Interviewer: The target is an O-methyltransferase from Prolixibacter.

Target sequence: MSLFQLKRHIAYWLTARHRYGHGIHSPYLFGLLTNVVENQGSYYAYETIDKAWASLMRSNVQVPGSASEYEDISEKLKLLVRRYDLLPKYGKMLFRLVNEFQPKTVICAGPVSGMSLLYLAKADSRIPVFHYDGKPELLPVTNYLLEKSKVANVSVYQDLPDFSAAELDNSFVLISYPEAPERCRELIQDIIRNQGKKPKAIVVNGIHHSSQMETIWKELTEQESVRVSLDFFTLGLAICLTDLQKENFVIRY

Starting binder: MTPLERVKAIAKANSAKNLNPINKEELKKMPLTPEERRITRVQMALAELEREIEEEEEEARRRR

Modelled complex:
């Protein structure tokens, strides 16, 4: 964690005000926060994912390095996976959000671990999940996890997403480029340019990763089509449902 | 074609008996990119992880 990220984390804890729905007057948002986001219950689907995670995290298996390939050094497989993973609490939040929103599709862009994809996919096996623009070195991890967990509703592409109107409408979108803010901004702008076609929700990973990411998050929350924004520090949730008043919250999560 | 798909295709071609001998020799001489070699090493690590899991499960069965 950088000094910047540490300072922002401290500032977040000092300013985050809403837990368990306190101070939330919208019945919809109160229900979403208390029954979905902050649901402490254990879902049966988590069991398979938690088992796979535990096996990975217990293992000291190495990904060998190569001296002939520019001092590519050996590293533990679990560290490679963790570099791109969301904390389990955020993965479980994504699971519950997809299950609640019942989107037509889930679209995930950027270098996430296969663990994040498992949570998105296990929410409802009838909802297709499309992953774009991942890291090639993570492909075998993603395939391994999907096969081990018998997940069939994920399609993985190396290309950038094409936000055609049909696929974006009524979707749930995760954009994960904490170390590439220009790419994050570009994809958000592509979504916003399709003004007559919008997702139900946009989640942005790394909204406090850098000052650039904070600026991009602020710009997204200021869009008229984004009705409610929830800042959970690591993730930002932008809800685009048209019957909501325009509000922005920093949630203690 | 993803780099993972190419690595799998090359490995399959190297083991296949039905390939044209000239085509088989050409595939064996086709160097993997650094990225593809990295993918192969990650695959090997996952195979080792599976062996560890199998050994742990076999030991657990023997203790009963």
């Amino acid at each position: 964690m950088s000094l910047f990220q540490l300072k922002r984390h401290i500032a977040y804890w000092l300013t985050a005000r809403h837990r368990y729905g306190h101070g939330i007057h919208s019945p919809y948002l109160f229900g979403l926060l208390t029954n979905v986001v902050e649901n402490q219950g254990s879902y049966y689907a988590y069991e398979t994912i938690d088992k796979a995670w535990a096996s990975l995290m217990r293992s000291n298996v190495q990904v060998p390095g190569s001296a002939s390939e520019y001092e590519d050094i050996s590293e533990k497989l679990k560290l490679l996976v963790r570099r791109y993973d969301l904390l389990p609490k955020y993965g479980k939040m994504l699971f519950r959000l997809v299950n609640e929103f019942q989107p037509k599709t889930v679209i995930c862009a950027g270098p996430v671990s296969g663990m994040s994809l498992l949570y998105l996919a296990k929410a409802d096996s009838r909802i297709p999940v499309f992953h774009y623009d991942g890291k090639p070195e993570l492909l075998p991890v993603t395939n391994y996890l999907l096969e081990k967990s018998k997940v069939a509703n994920v399609s993985v592409y190396q290309d950038l997403p094409d936000f055609s109107a049909a696929e974006l409408d009524n979707s749930f979108v995760l954009i994960s480029y904490p170390e590439a803010p220009e790419r994050c901004r570009e994809l958000i702008q592509d979504i916003i340019r399709n003004q007559g076609k919008k997702p139900k929700a946009i989640v942005v990973n790394g909204i406090h990763h850098s000052s650039q990411m904070e600026t991009i998050w602020k710009e997204l929350t200021e869009q008229e089509s984004v009705r409610v924004s929830l800042d959970f520090f690591t993730l930002g949730l932008a809800i685009c449902l048209t019957d909501l008043q325009k509000e922005n919250f920093v949630i203690r999560y | 074609m993803t780099p993972l798909e190419r690595v799998k295709a090359i490995a399959k071609a190297n083991s296949a008996k039905n390939l044209n001998p000239i085509n088989k020799e050409e595939l064996k001489k086709m160097p993997l990119t650094p990225e593809e070699r990295r993918i192969t090493r990650v695959q090997m690590a996952l195979a080792e992880l599976e062996r560890e899991i199998e050994e742990e499960e076999e030991e657990a069965r023997r203790r009963r």

Designer: All the structures and binding effects discussed here come from computation rather than measurement.

Interviewer: What does Arg38→Glu do in the binder's third helix?

Designer: It is predicted to be very harmful. Arg38 forms salt bridges with the target's Asp72, Glu75 and Glu137, and with glutamate the binder has no reliable placement. That acidic patch probably repels the reversed charge. The starting binder remains the template, our best design so far.

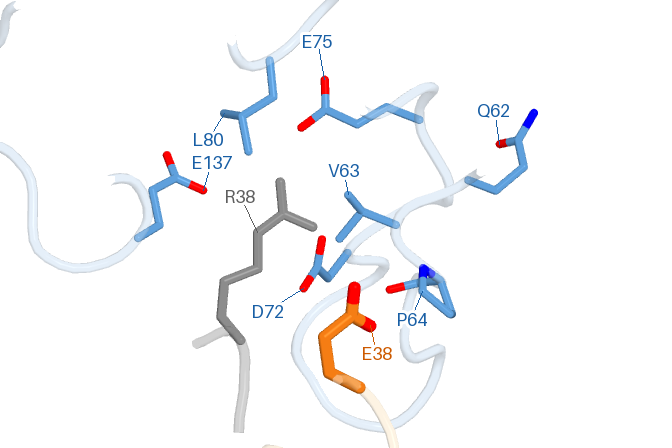
Arg38→Glu overlaid on the template's pose, with the old side chain gray, the new one orange, and target residues, including Asp72, Glu75 and Glu137, blue. Dashes in these pictures mark polar contacts in a single prediction; a bond that most other predictions lack is treated as absent in the text.

Interviewer: And Ile39→Val + Val42→Thr, in the same helix?

Designer: The pair is predicted to be harmless but no improvement, so the template stays. Val39 keeps the target's Pro140 but loses Pro136. Thr42 trades packing against target Val63 and Leu80 for a hydrogen bond to Glu137's backbone. The binder shifts, gaining contacts through its Pro3 while its Arg38 and Arg41 lose some.

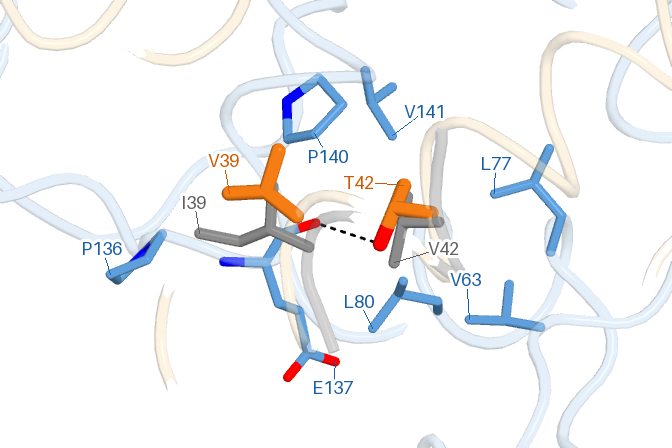
Ile39→Val + Val42→Thr near target Pro136, Glu137 and Pro140.

Interviewer: What about Ile39→Trp?

Designer: That is computed to be strongly unfavorable. Isoleucine rests against the target's Pro136 and Pro140, whereas tryptophan yields no convincing complex. Its rings may be too bulky beside those rigid prolines.

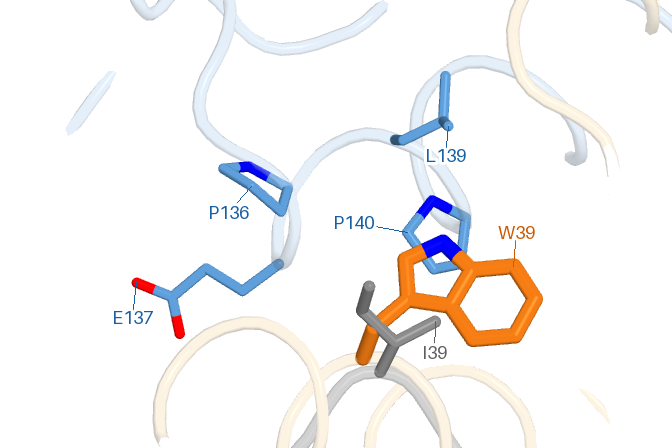
Ile39→Trp beside target Pro136 and Pro140.

Interviewer: Further along that helix, Leu46→Tyr + Glu50→Gln?

Designer: This design is predicted to be very harmful, leaving the binding arrangement uncertain. Leu46 nestles among target Leu77, Pro140, Val141 and Tyr144, while Glu50 hydrogen-bonds to that tyrosine and pairs with target Lys148. Crowding or lost charge could be responsible, but the effects cannot be separated.

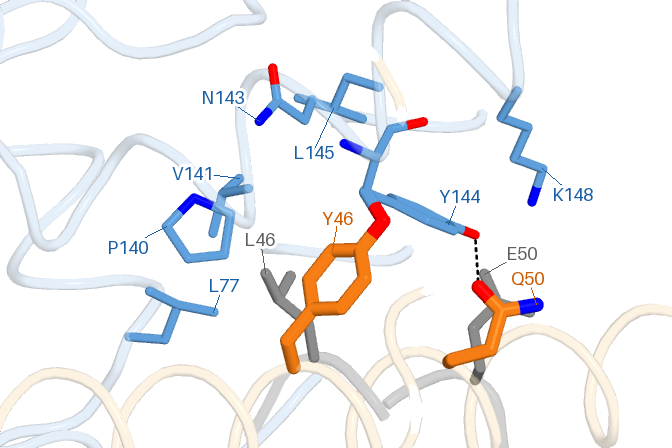
Leu46→Tyr + Glu50→Gln with target Leu77, Tyr144 and Lys148.

Interviewer: How does Glu35→Phe fare?

Designer: It is computed to be highly unfavorable. Glu35, early in the third helix, lies against the target's Pro136. Aromatic rings often stack well on proline, yet no dependable pose emerges, and the contacts don't explain why.

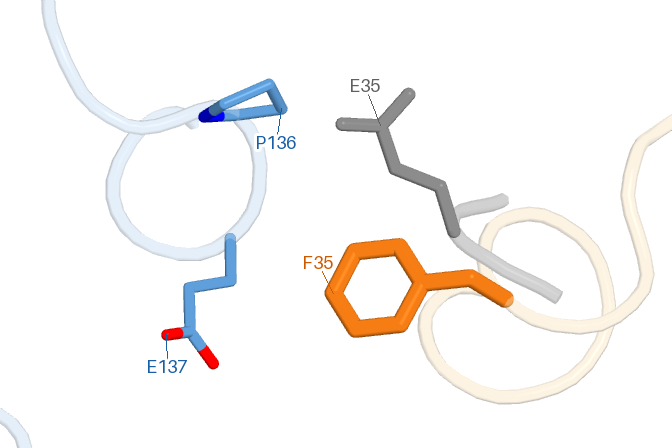
Glu35→Phe overlaid on the template's pose near target Pro136 and Glu137.

Interviewer: And Arg38→Lys + Ile39→Lys?

Designer: Together they are predicted to be harmful. In a shifted pose, Lys38 keeps salt bridges to target Glu75 and Glu137 and touches Val63, but loses Asp72. Lys39 retains only target Pro140. Keeping a positive charge at 38 seems insufficient here, though either replacement could be at fault.

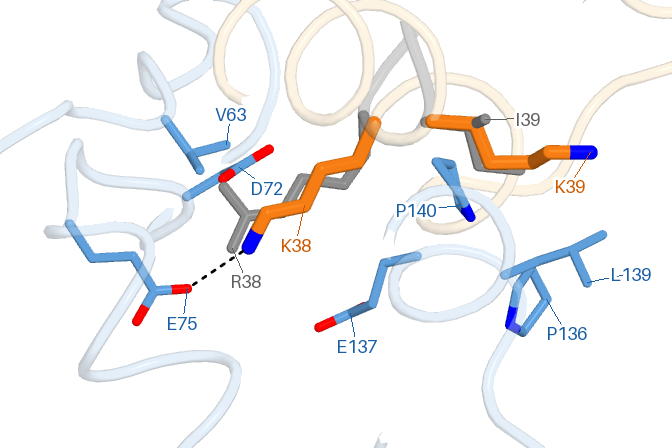
Arg38→Lys + Ile39→Lys with target Asp72, Glu75, Glu137 and Pro140.

Interviewer: What happens with Pro34→Ala + Leu49→Lys?

Designer: They are computed to be very unfavorable, with no trustworthy placement. Within the third helix, Pro34 only grazes target Glu69, while Leu49 sits against target Leu56 and Tyr144. A charge in that hydrophobic spot is a plausible cause, but it isn't tested alone.

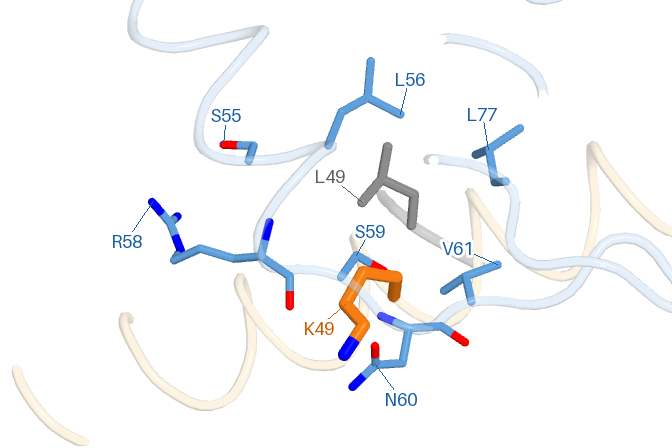
Leu49→Lys overlaid on the template's pose near target Leu56, Ser59 and Val61.

Interviewer: And Glu50→Trp?

Designer: It is predicted to be severely harmful, and no clear binding mode remains. Tryptophan cannot reproduce glutamate's salt bridge to target Lys148, and it may be too large to fit beside target Tyr144.

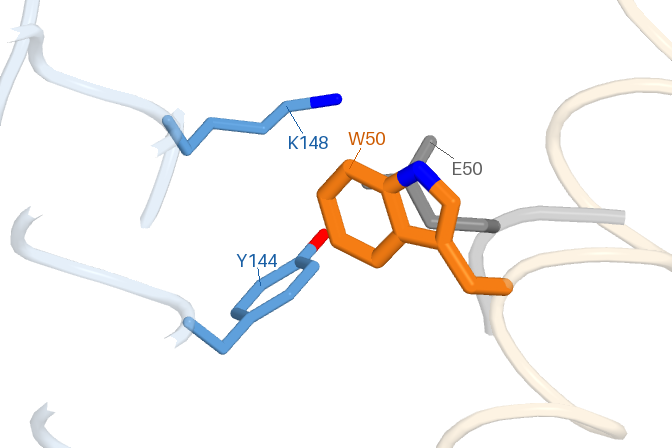
Glu50→Trp overlaid on the template's pose beside target Tyr144 and Lys148.

Interviewer: What about Arg37→Asn, also in the third helix?

Designer: That is computed to be neutral, and it isn't carried forward. The salt bridge to target Glu69 disappears, while the binder's Arg41 picks up target Gly65. The bridge appears dispensable.

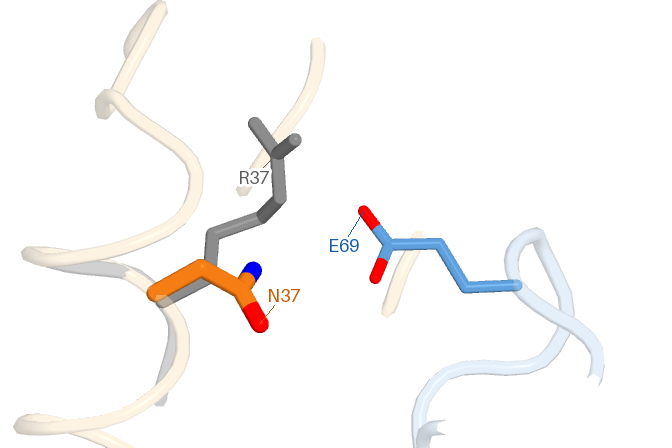
Arg37→Asn near target Glu69.

Interviewer: In the second helix, Asn20→Leu + Asn23→Tyr?

Designer: This design is predicted to be helpful and becomes the template. Neither asparagine has a lasting target contact, but Leu20 packs against the target's Gln62 and Pro64, and Tyr23 brushes that proline. The binder shifts, giving up salt bridges to target Glu69 and Glu75. Covering the loop with more nonpolar surface probably outweighs those losses, though the credit belongs to the pair.

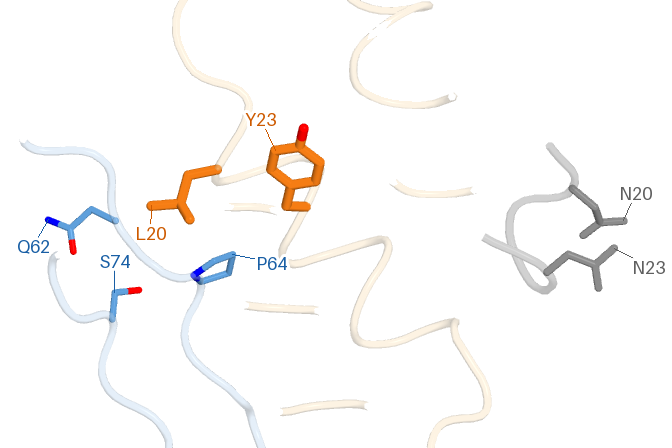
Asn20→Leu + Asn23→Tyr near target Gln62 and Pro64, with the old binder overlaid on the new pose.

Interviewer: How about Glu35→Ser + Arg38→Asn?

Designer: The combination is computed to be strongly unfavorable and gives no reliable pose. In the template, Glu35 meets target Pro136 and Arg38 pairs with target Glu137. The shorter side chains may not reach, and asparagine lacks the positive charge.

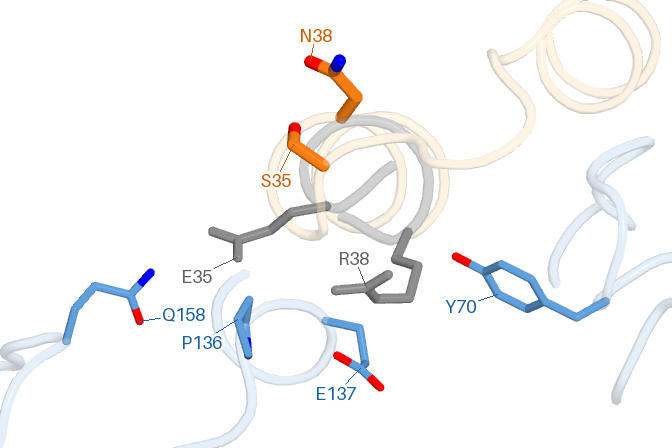
Glu35→Ser + Arg38→Asn overlaid on the template's pose near target Pro136 and Glu137.

Interviewer: And Arg6→Tyr, in the first helix?

Designer: It is predicted to be harmful, although neither side chain steadily touches the target. Elsewhere, Leu20 loses target Gln62 and Pro64, while Arg38 regains target Glu75. The effect looks indirect, and the contacts don't reveal its origin.

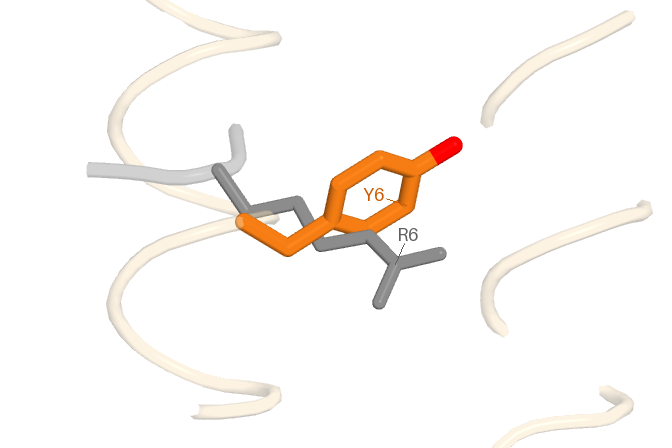
Arg6→Tyr, with the old binder overlaid on the new pose and no target residue close enough to draw.

Interviewer: What does Val42→Thr do by itself?

Designer: It is computed to be favorable, and it joins the template. Threonine is about valine's size and keeps the packing against target Glu137 and Pro140, while adding a hydrogen bond to Glu137's backbone. That bond probably explains the gain, even as Leu49 loses target Leu56 and Glu50 loses its polar links to target Tyr144 and Lys148. The earlier neutral design with Thr42 had a different template and also carried Val39, so context seems to matter.

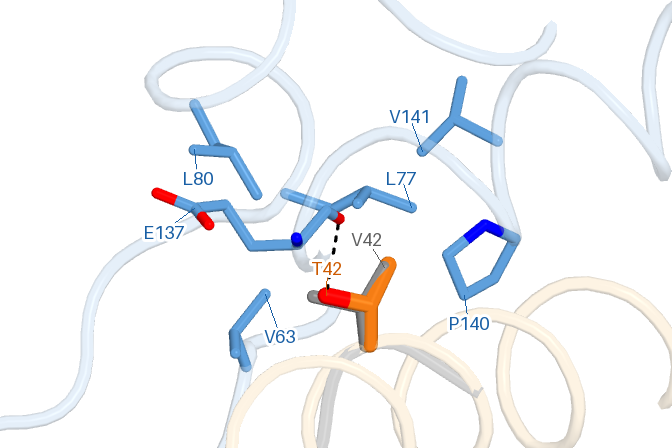
Val42→Thr with target Glu137, Pro140 and Val141.

Interviewer: And Leu27→Lys, in the second helix?

Designer: This replacement is predicted to be very harmful. Leu27 leans on target Pro64, whereas lysine finds no steady partner. The binder moves, and although its Glu50 recovers those polar links, its Leu20 and Glu35 lose their packing. Leu27 likely helps hold the second helix against the target loop.

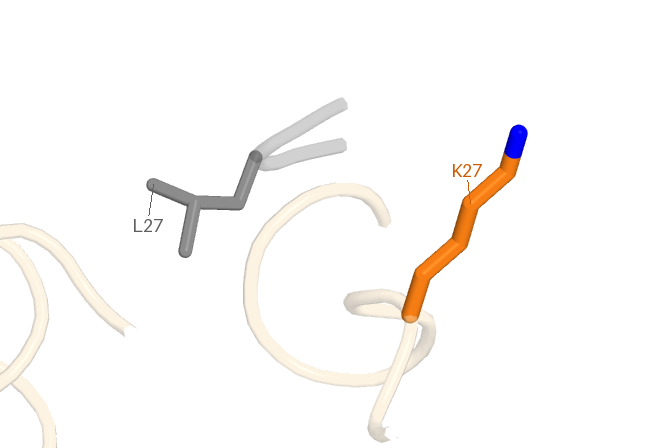
Leu27→Lys, with the old binder overlaid on the new pose and no target residue within drawing range.

Interviewer: What about Ile39→Val alone?

Designer: It is predicted to be harmless, without a real gain, so the template keeps isoleucine. Valine still reaches target Pro136 and Pro140, suggesting that a smaller branched side chain suffices.

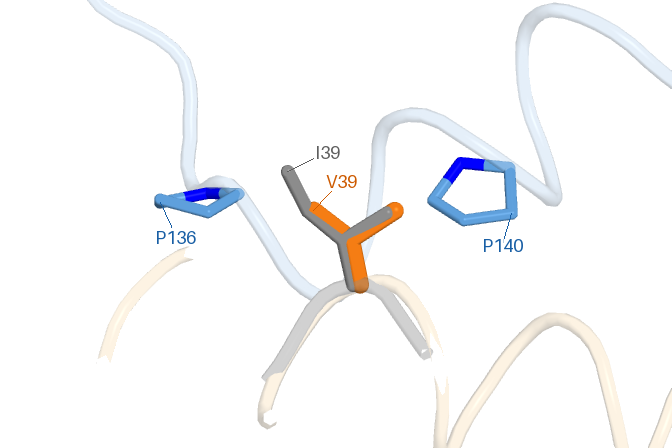
Ile39→Val against target Pro136 and Pro140.

Interviewer: And Leu49→Val?

Designer: That is computed to be unfavorable. Leucine reaches the target's Tyr144, while valine touches Ser59 and Val61 instead. Those contacts seem a poor substitute for packing against the aromatic ring.

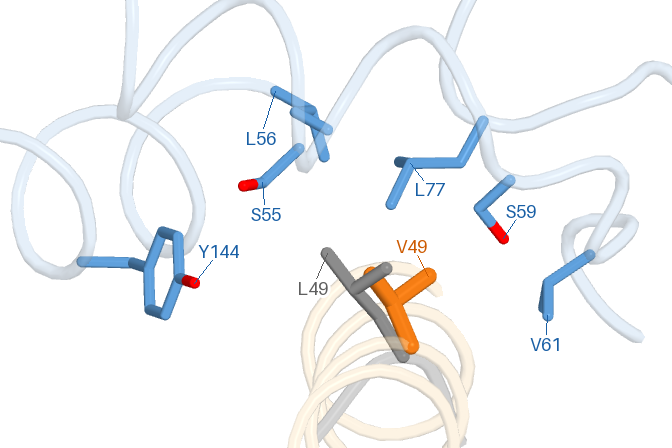
Leu49→Val among target Ser59, Val61 and Tyr144.

Interviewer: How does Leu46→Ile + Glu56→Gln fare?

Designer: It is predicted to be highly harmful, with no convincing complex. Leu46 fills the pocket formed by target Leu77, Pro140, Val141 and Tyr144, while Glu56, further along the helix, only skims target Arg58. Isoleucine branches nearer the backbone and may fit the pocket badly, but a contribution from Gln56 cannot be excluded.

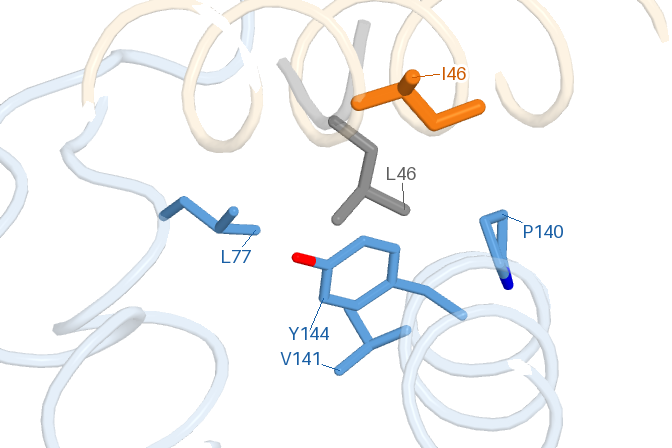
Leu46→Ile overlaid on the template's pose among target Leu77, Pro140, Val141 and Tyr144.

Interviewer: Which design is best overall?

Designer: The one carrying Asn20→Leu + Asn23→Tyr + Val42→Thr. It is computed to be far more favorable than the start, with a confidently modelled interface.

Its sequence: MTPLERVKAIAKANSAKNLLPIYKEELKKMPLTPEERRITRTQMALAELEREIEEEEEEARRRR

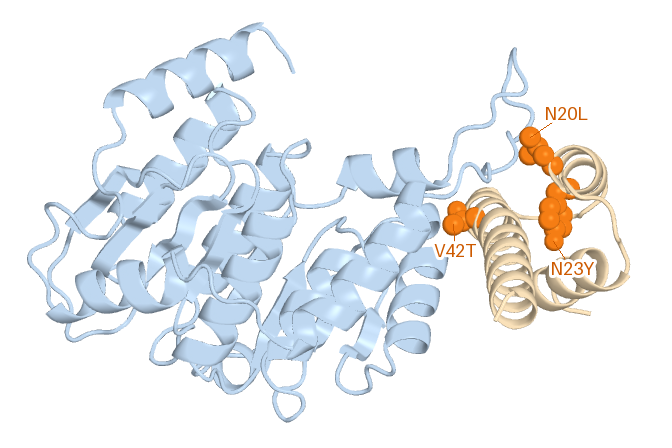
The whole final complex, with the target pale blue, the binder pale orange, and Asn20→Leu + Asn23→Tyr + Val42→Thr as orange spheres.

Interviewer: So what does this target want from a binder?

Designer: The predictions favor an interface carried by the binder's third helix. That means arginine at 38 facing target Glu137, isoleucine or valine at 39 against target Pro136 and Pro140, and threonine at 42 to combine packing with a backbone hydrogen bond. They favor keeping leucines at 46 and 49 by target Tyr144, and glutamates at 35 and 50. From the second helix, they favor Leu20, Tyr23 and Leu27 gathered around target Pro64.

They argue against a negative charge at 38, lysine at 27, a shorter side chain at 49, and large aromatics at 35, 39 or 50. Changing Leu46 also looks risky, although that evidence comes only from paired replacements.